# Editing a minibinder against a Halorubrum PadR protein

The target is the transcription regulator PadR N-terminal domain-containing protein from Halorubrum.

Target sequence: MSSDSTTPTTDPETHRIRHTDLTMFQIDILAVCARLEASLGEVKGLAIKDGLEDVIGKPVNHGRLYPNLDELATKGLIEKGKIDDRSNSYRVTQEGFRVLDERRDHIARAIDGGA

Starting binder sequence: DLREELLRTLRLYIRLMEEYRRLFEGSAFGEEYEDIFDRYRDKFRDIEEDLEEDDDDDDEFTEEEYEIFFRYLKRLFEEFFREVRELLEEERRQ

In silico complex, binder last:
């Protein structure tokens, strides 16, 4: 296929993030961030770390968490806001919620079976 | 070993930032440059400390997870240069 353009615009539709494109850790980050946003409004990285530790049942390293938050932000699934020079706030984007919904539906279909 | 490669890259970035810092020691914006250097050095040091303190059962980091770390370090270093460049441009306008 040597076409210079597959569509008259770009091809962002062929690059849509699927829930299976994320690691389980990244899915947990999205889920924890979404839950905390509903109860706290403004979600800080430390709150996400604590929430992840509750879910996973063991400590979560700063060195693991923040690269994954940055990756999710680069993918457009989380939005970073600045609180001050050294801390950020986080929220799940509409695309992030779509990926979470996709994951939930996948699990739900497996549990509900083919009834 | 990807963990050792990651640590080596991180330490190289720290060293490069320290050498770059010396170019700005006499600047009228010296405190502003120092703030940038301190913030980014702290970010890299926090990652280094976590990686060095991980116990041996953290061997479960996948190759993909290490690639995420490498991309993050590269992005941090690029952000560092962007902030320095922006401050340098502000200094020139003075």
């Amino acid at each position: 296929m040597s076409s210079d353009s597959t569509t008259p615009t770009t091809d962002p539709e062929t690059h849509r993030i699927r829930h299976t494109d994320l690691t389980m850790f990244q899915i947990d980050i999205l889920a924890v961030c979404a839950r905390l946003e509903a109860s706290l409004g403004e979600v800080k990285g430390l709150a996400i770390k604590d929430g992840l530790e509750d879910v996973i049942g063991k400590p979560v390293n700063h060195g693991r968490l923040y690269p994954n938050l940055d990756e999710l932000a680069t993918k457009g699934l989380i939005e970073k806001g600045k609180i001050d020079d050294r801390s950020n706030s986080y929220r799940v984007t509409q695309e992030g919620f779509r990926v979470l919904d996709e994951r939930r539906d996948h699990i739900a279909r497996a549990i509900d079976g083919g009834a | 070993d990807l963990r050792e490669e990651l640590l080596r890259t991180l330490r190289l970035y720290i060293r490069l930032m320290e050498e770059y810092r010396r170019l700005f020691e006499g600047s009228a914006f010296g405190e502003e440059y120092e703030d940038i250097f301190d913030r980014y050095r702290d970010k890299f040091r926090d990652i280094e400390e976590d990686l060095e303190e991980d116990d041996d059962d953290d061997d479960e980091f996948t190759e993909e997870e290490y690639e995420i770390f490498f991309r993050y370090l590269k992005r941090l270093f690029e952000e560092f240069f962007r902030e320095v460049r922006e401050l340098l441009e502000e200094e020139r306008r003075q």

All structures and changes in binding described here are computational predictions, unconfirmed by measurement.

## Helix 3 and its surroundings

The first design applies Arg39→Ala/Phe61→Tyr/Tyr72→Asp to the starting binder, our initial baseline. Computed binding goes down sharply, and no reliable complex emerges. In the baseline, these positions touch the target's Asp85 and Arg86, its Arg64, and its Tyr66, Pro67 and Asp70, respectively. Replacing a ring with an acid beside target Asp70 could be costly, though the edits cannot be separated.

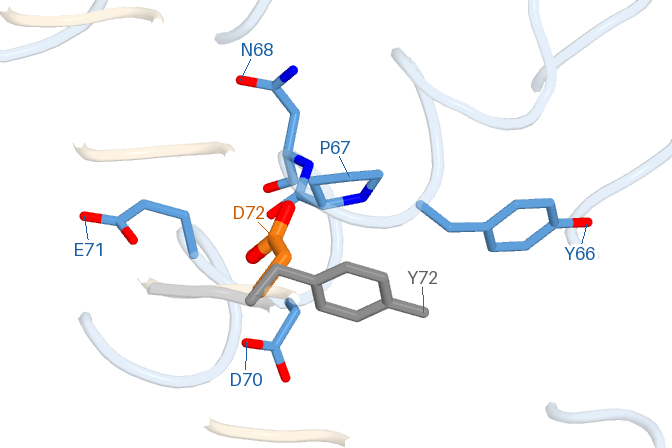
Tyr72→Asp overlaid on the baseline pose near target Tyr66, Pro67 and Asp70, with the old side chain gray, the new one orange and target residues blue. Each close-up shows one of several predicted models, with close polar atoms joined by dashes; the text follows the consensus of the predictions, so the two can differ.

With Arg75→Gln alone, computed binding goes down, and the binder's placement becomes uncertain. The arginine forms a salt bridge with target Asp70 and a hydrogen bond to target Thr74. Glutamine can donate hydrogen bonds but is shorter and neutral, so charge or reach probably matters.

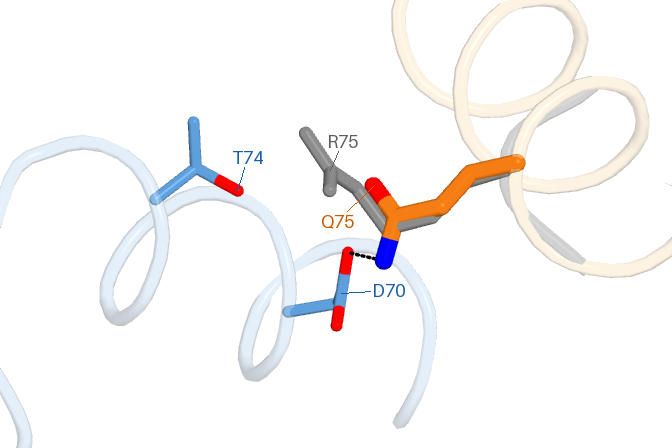
Arg75→Gln beside target Asp70 and Thr74.

Arg71→Val sends computed binding far down. The baseline arginine pairs with target Glu71, whereas the variant has no dependable docked structure. Valine cannot form that salt bridge and is also less suited to a helix.

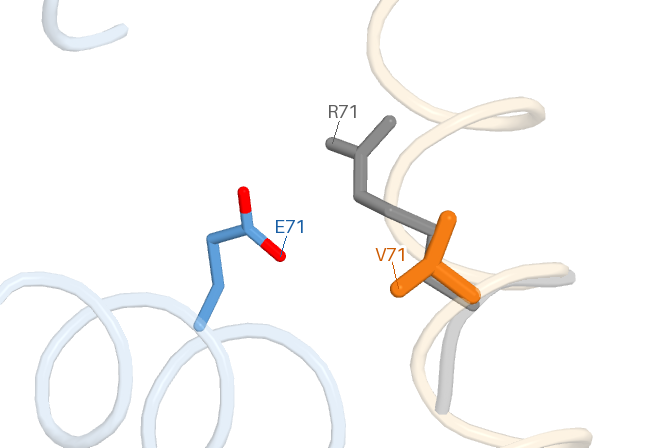
Arg71→Val overlaid on the baseline pose beside target Glu71.

A large drop in computed binding follows Glu65→Lys. The binder's glutamate forms a salt bridge with target Arg64, so reversing its charge plausibly turns attraction into repulsion. The model is too uncertain to show the lysine's contacts.

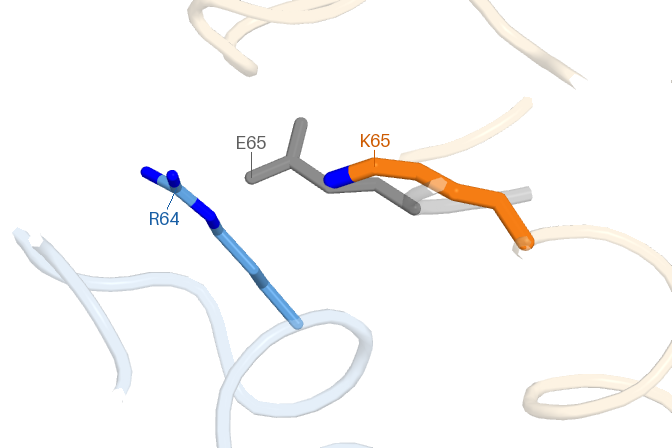
Glu65→Lys beside target Arg64.

For Ile68→Asn, computed binding goes down steeply, leaving no trustworthy arrangement. The isoleucine rests against target Pro67, Asn68 and Glu71. A polar amide is probably a poor cover for the proline's nonpolar ring.

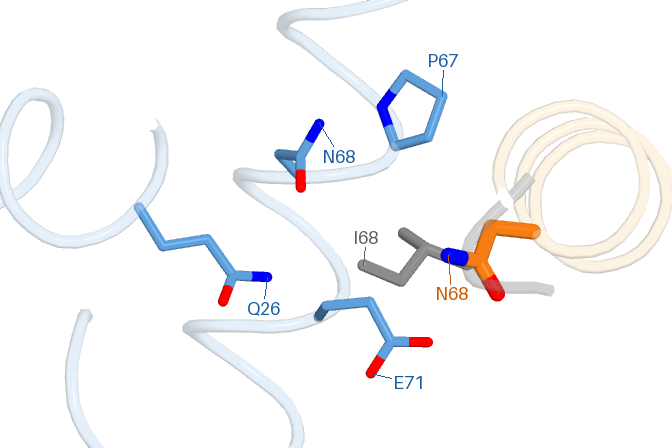
Ile68→Asn near target Gln26, Pro67, Asn68 and Glu71.

Asp42→Gln/Phe61→Gln/Arg71→Asp takes computed binding far below the baseline, with the docking unresolved. These edits remove the partners in salt bridges to target Arg86 and Glu71, along with a ring against target Arg64. Since Arg71→Val is damaging alone, an acid at that position may suffice to explain the loss. None of the edits so far is kept.

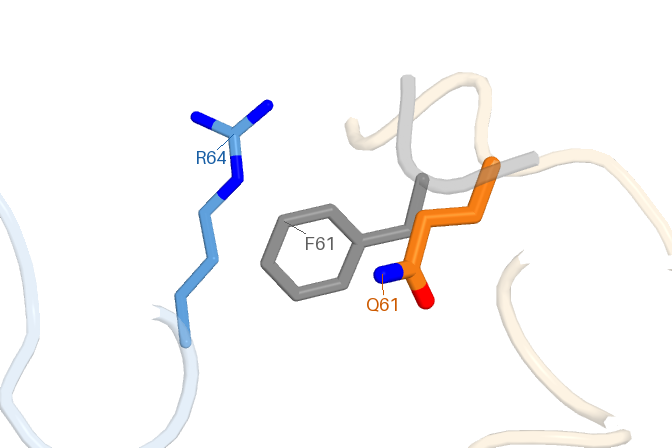
Phe61→Gln overlaid on the baseline pose beside target Arg64.

## Helix 2 and the target's Asn61–Asp70 stretch

Asp50→Tyr makes computed binding go up substantially. In helix 2, the aspartate touches target Asn61, His62 and Gly63 and hydrogen-bonds to the backbone of the latter two. Tyrosine gives up those bonds and lies across Asn61, Gly63 and Arg64. Because glycine has no side chain, it may offer an open surface for the ring.

Elsewhere, binder Asp46 meets target His62 and binder Asp35 pairs with target Arg86, while binder Phe61 and Phe69 leave target Arg64. This design becomes the baseline.

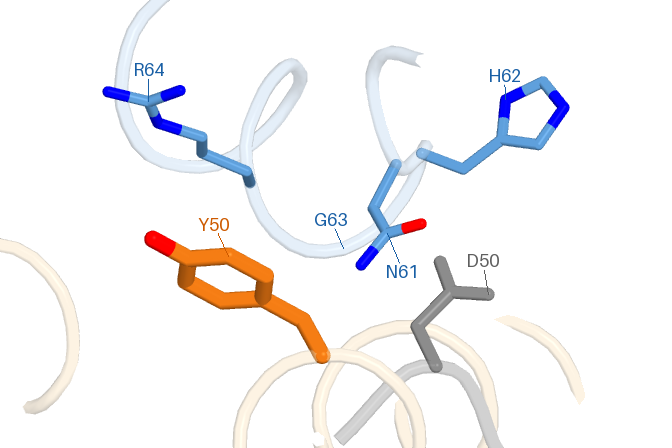
Asp50→Tyr beside target Asn61, His62, Gly63 and Arg64.

Under Glu53→Tyr/Tyr72→Leu/Arg75→His, computed binding goes down heavily. The binder shifts, and position 53 trades a hydrogen bond to target Asn61 for contact with His62. Leu72 touches the target's Pro67, Asp70 and Glu71 but misses Tyr66. His75 reaches target Thr74 without the salt bridge to Asp70, echoing the charge removed by Arg75→Gln. The edits are discarded.

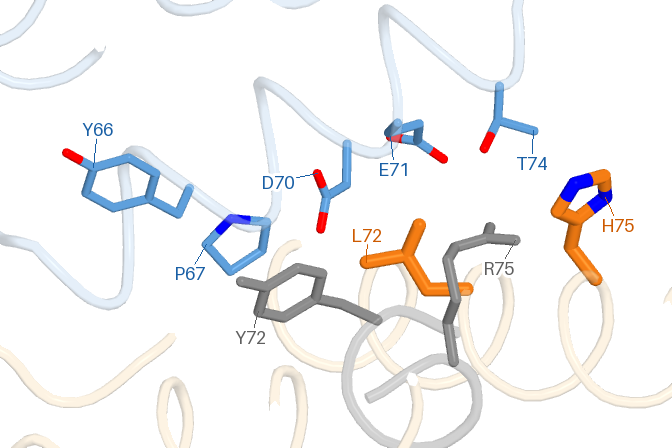
Tyr72→Leu/Arg75→His near target Tyr66, Pro67, Asp70, Glu71 and Thr74.

Computed binding also falls far with Asp35→Thr/Glu64→Gln/Tyr72→Leu, and the complex cannot be placed reliably. Threonine cannot keep the salt bridge to target Arg86, while binder Glu64 only grazes target Asp21 and Thr23. Leu72 is shared with the previous design, which makes the missing ring a suspect.

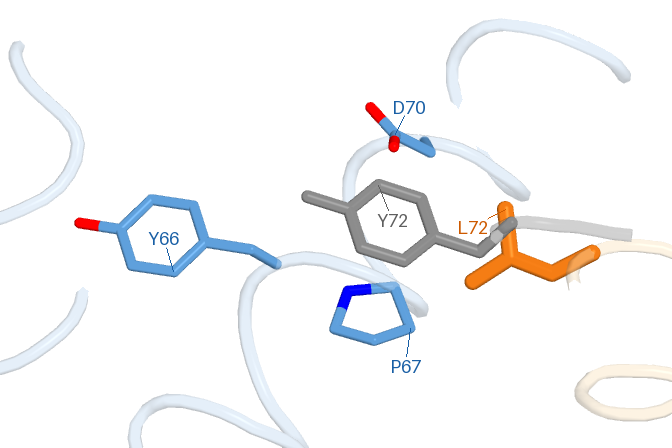
Tyr72→Leu beside target Tyr66, Pro67 and Asp70.

## The Arg86 loop and the Pro67 patch

With Arg39→Phe/Thr62→Ser/Glu78→Arg, computed binding goes up. The baseline puts binder Arg39 close to the like charge of target Arg86, and phenylalanine keeps the contact without that repulsion. Binder Glu83 takes over from Asp35 as the salt-bridge partner of Arg86, and binder Ile47 gains contact with target Gly63.

Binder positions 62 and 78 have no lasting target contact before or after. Phe39 is therefore the likeliest contributor, though it is not isolated. All three edits enter the baseline.

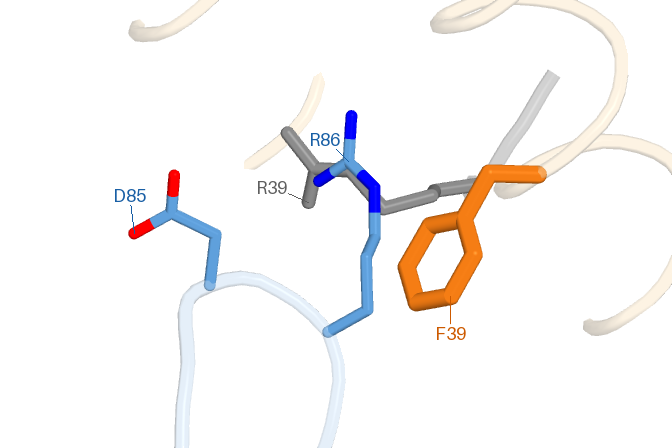
Arg39→Phe beside target Asp85 and Arg86.

Tyr40→Val/Ile68→Val/Tyr72→Phe brings computed binding down a long way. Val68 still touches target Pro67 and Glu71, adding Asn68, and Phe72 keeps the tyrosine's neighbours. Position 40 loses a marginal contact with target Arg86, and binder Arg75 sits less closely against target Asp70. These modest changes do not readily explain so large a loss.

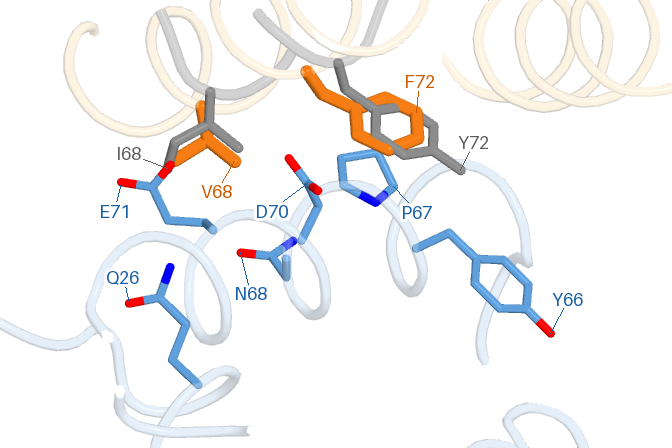
Ile68→Val/Tyr72→Phe near target Tyr66, Pro67, Asn68, Asp70 and Glu71.

Glu53→Asp/Asp56→Asn/Ile68→Leu leaves computed binding essentially unchanged, so the baseline stays. The shorter Asp53 loses the hydrogen bond to target Asn61, and loop position 56 remains without a steady partner. Leucine covers target Pro67 and Glu71 as isoleucine does, suggesting that a similarly sized nonpolar side chain serves here.

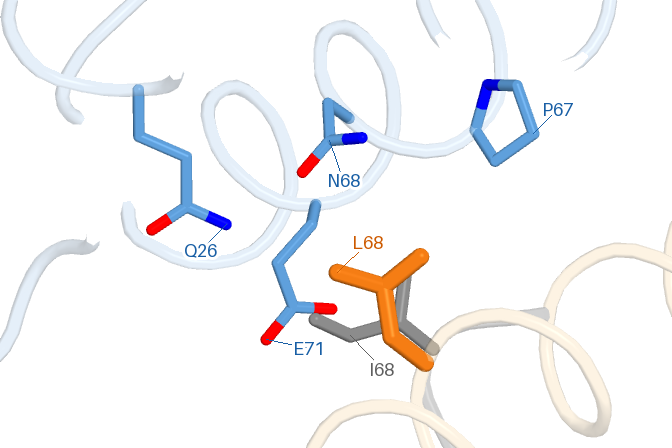
Ile68→Leu near target Gln26, Pro67, Asn68 and Glu71.

After Ile47→Leu/Arg71→Ala/Tyr72→Ser, computed binding goes down markedly, and no credible complex remains. Baseline Ile47 touches target Gly63 and Pro67, but its replacement is conservative. Losing both the salt bridge to target Glu71 and the ring over target Tyr66 and Pro67 seems the likelier cause.

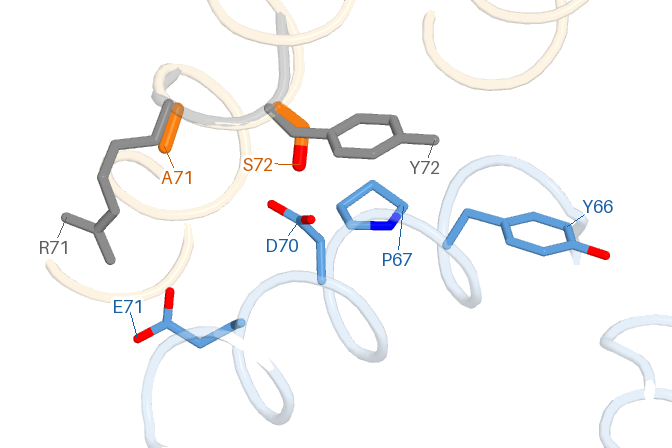
Arg71→Ala/Tyr72→Ser overlaid on the baseline pose near target Tyr66, Pro67, Asp70 and Glu71.

The design Phe39→Glu/Phe69→Tyr/Glu83→Tyr lowers computed binding. Glu39 gains a salt bridge to target Arg86, but Tyr83 forfeits one and merely brushes target Asp85. Tyr69 retains contact with target Pro67. A ring and an acid at Arg86 may work better than an acid alone, although the added hydroxyl at position 69 could also contribute.

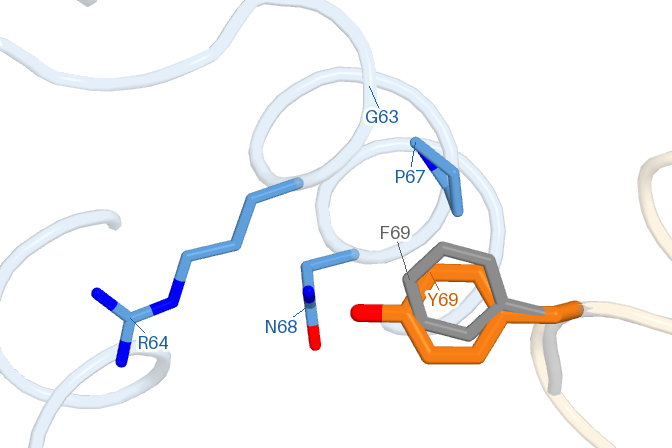
Phe69→Tyr near target Gly63, Arg64, Pro67 and Asn68.

## Around the target's Gly63 and Arg86

Computed binding goes down with Ile36→Tyr/Tyr40→Phe/Tyr50→Thr. Position 36 still just reaches target Arg86, while position 40 drifts out of contact. Thr50 keeps the tyrosine's partners, target Asn61, Gly63 and Arg64, but presumably covers less surface. Binder Phe61, Glu65 and Phe69 regain target Arg64, yet the Ile47 contact with target Gly63 and the Glu83 salt bridge to target Arg86 disappear.

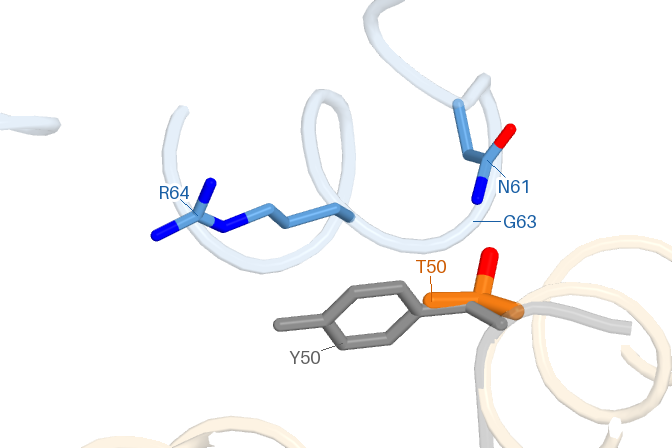
Tyr50→Thr beside target Asn61, Gly63 and Arg64.

Phe39→Leu/Glu53→Tyr/Glu64→Gln moves computed binding down. Gln64 exchanges a faint contact with target Lys75 for contact with Thr23 and a hydrogen bond to the Asp21 backbone. However, Leu39 leaves target Arg86, Tyr53 leaves target Asn61, and binder Ile47 and Glu83 lose the same contacts as in the previous design. The new bond apparently cannot compensate.

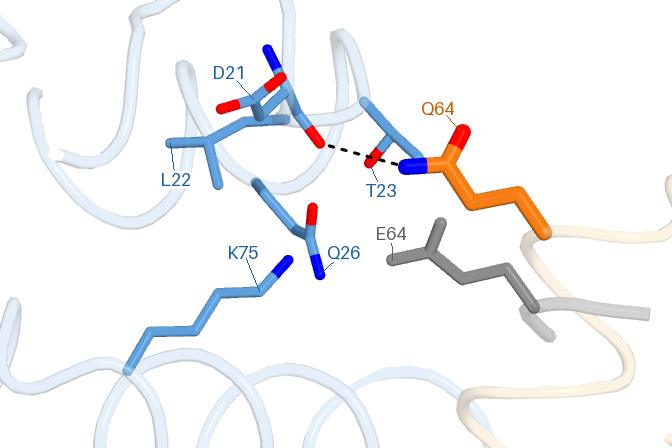
Glu64→Gln near target Asp21, Leu22, Thr23, Gln26 and Lys75.

On its own, Tyr50→Trp causes computed binding to go down. Tryptophan touches the same target residues, Asn61, Gly63 and Arg64, so the contacts offer no explanation. Its larger ring system may fit this surface less well.

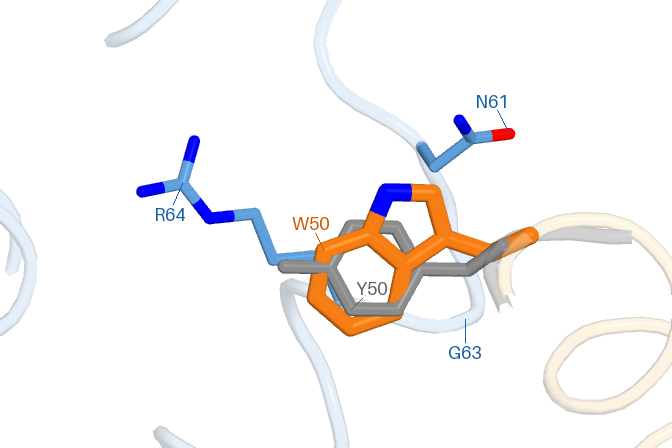
Tyr50→Trp beside target Asn61, Gly63 and Arg64.

Phe39→Tyr/Tyr72→Ser/Glu83→Tyr drives computed binding far down, with no dependable model of the complex. Position 39 remains aromatic, but the acid that pairs with target Arg86 is gone, and serine is too small to span target Tyr66, Pro67 and Asp70. Either loss could matter, and the baseline stands.

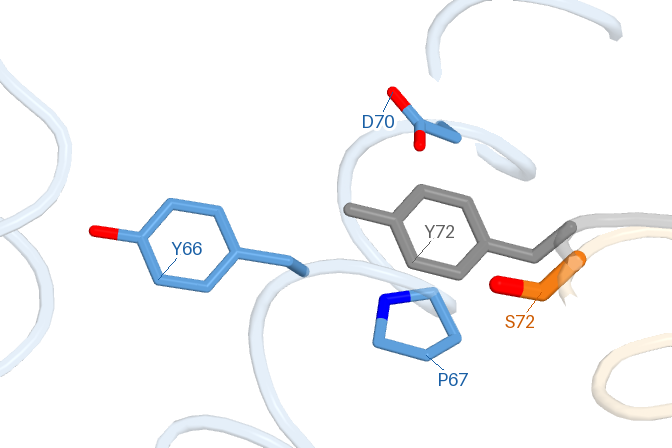
Tyr72→Ser beside target Tyr66, Pro67 and Asp70.

## What the target wants

The best design carries Arg39→Phe/Asp50→Tyr/Thr62→Ser/Glu78→Arg. Its interface is modelled with confidence, and its computed binding is far above that of the starting binder.

Final binder sequence: DLREELLRTLRLYIRLMEEYRRLFEGSAFGEEYEDIFDFYRDKFRDIEEYLEEDDDDDDEFSEEEYEIFFRYLKRLFREFFREVRELLEEERRQ

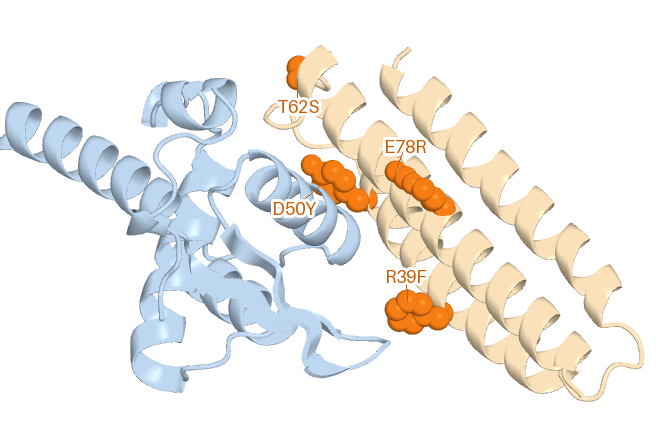
The final complex, with the target pale blue, the binder pale orange and side chains that differ from the start as orange spheres.

The predictions favor covering the target's Gly63 and Pro67 region with aromatic and nonpolar side chains. Tyrosine at binder position 50 outperforms both aspartate and tryptophan in single edits. Around Pro67, the binder uses Ile47, Phe69, isoleucine or leucine at 68, and Tyr72. Every design that replaces Tyr72 suffers a large computed loss, although each also carries other edits.

Around that patch, the predictions favor complementary charge: binder Arg71 for target Glu71, and binder Arg75 for target Asp70. At target Arg86 they lean toward binder Phe39 together with the acidic Glu83, on evidence from combined edits. The hydrogen bond from binder Glu53 to target Asn61 appears dispensable.

The changes to avoid, according to these predictions, are removing the positive charge at binder position 71 or 75, putting a small polar residue at 68 or 72, and placing lysine at 65, near the target's Arg64.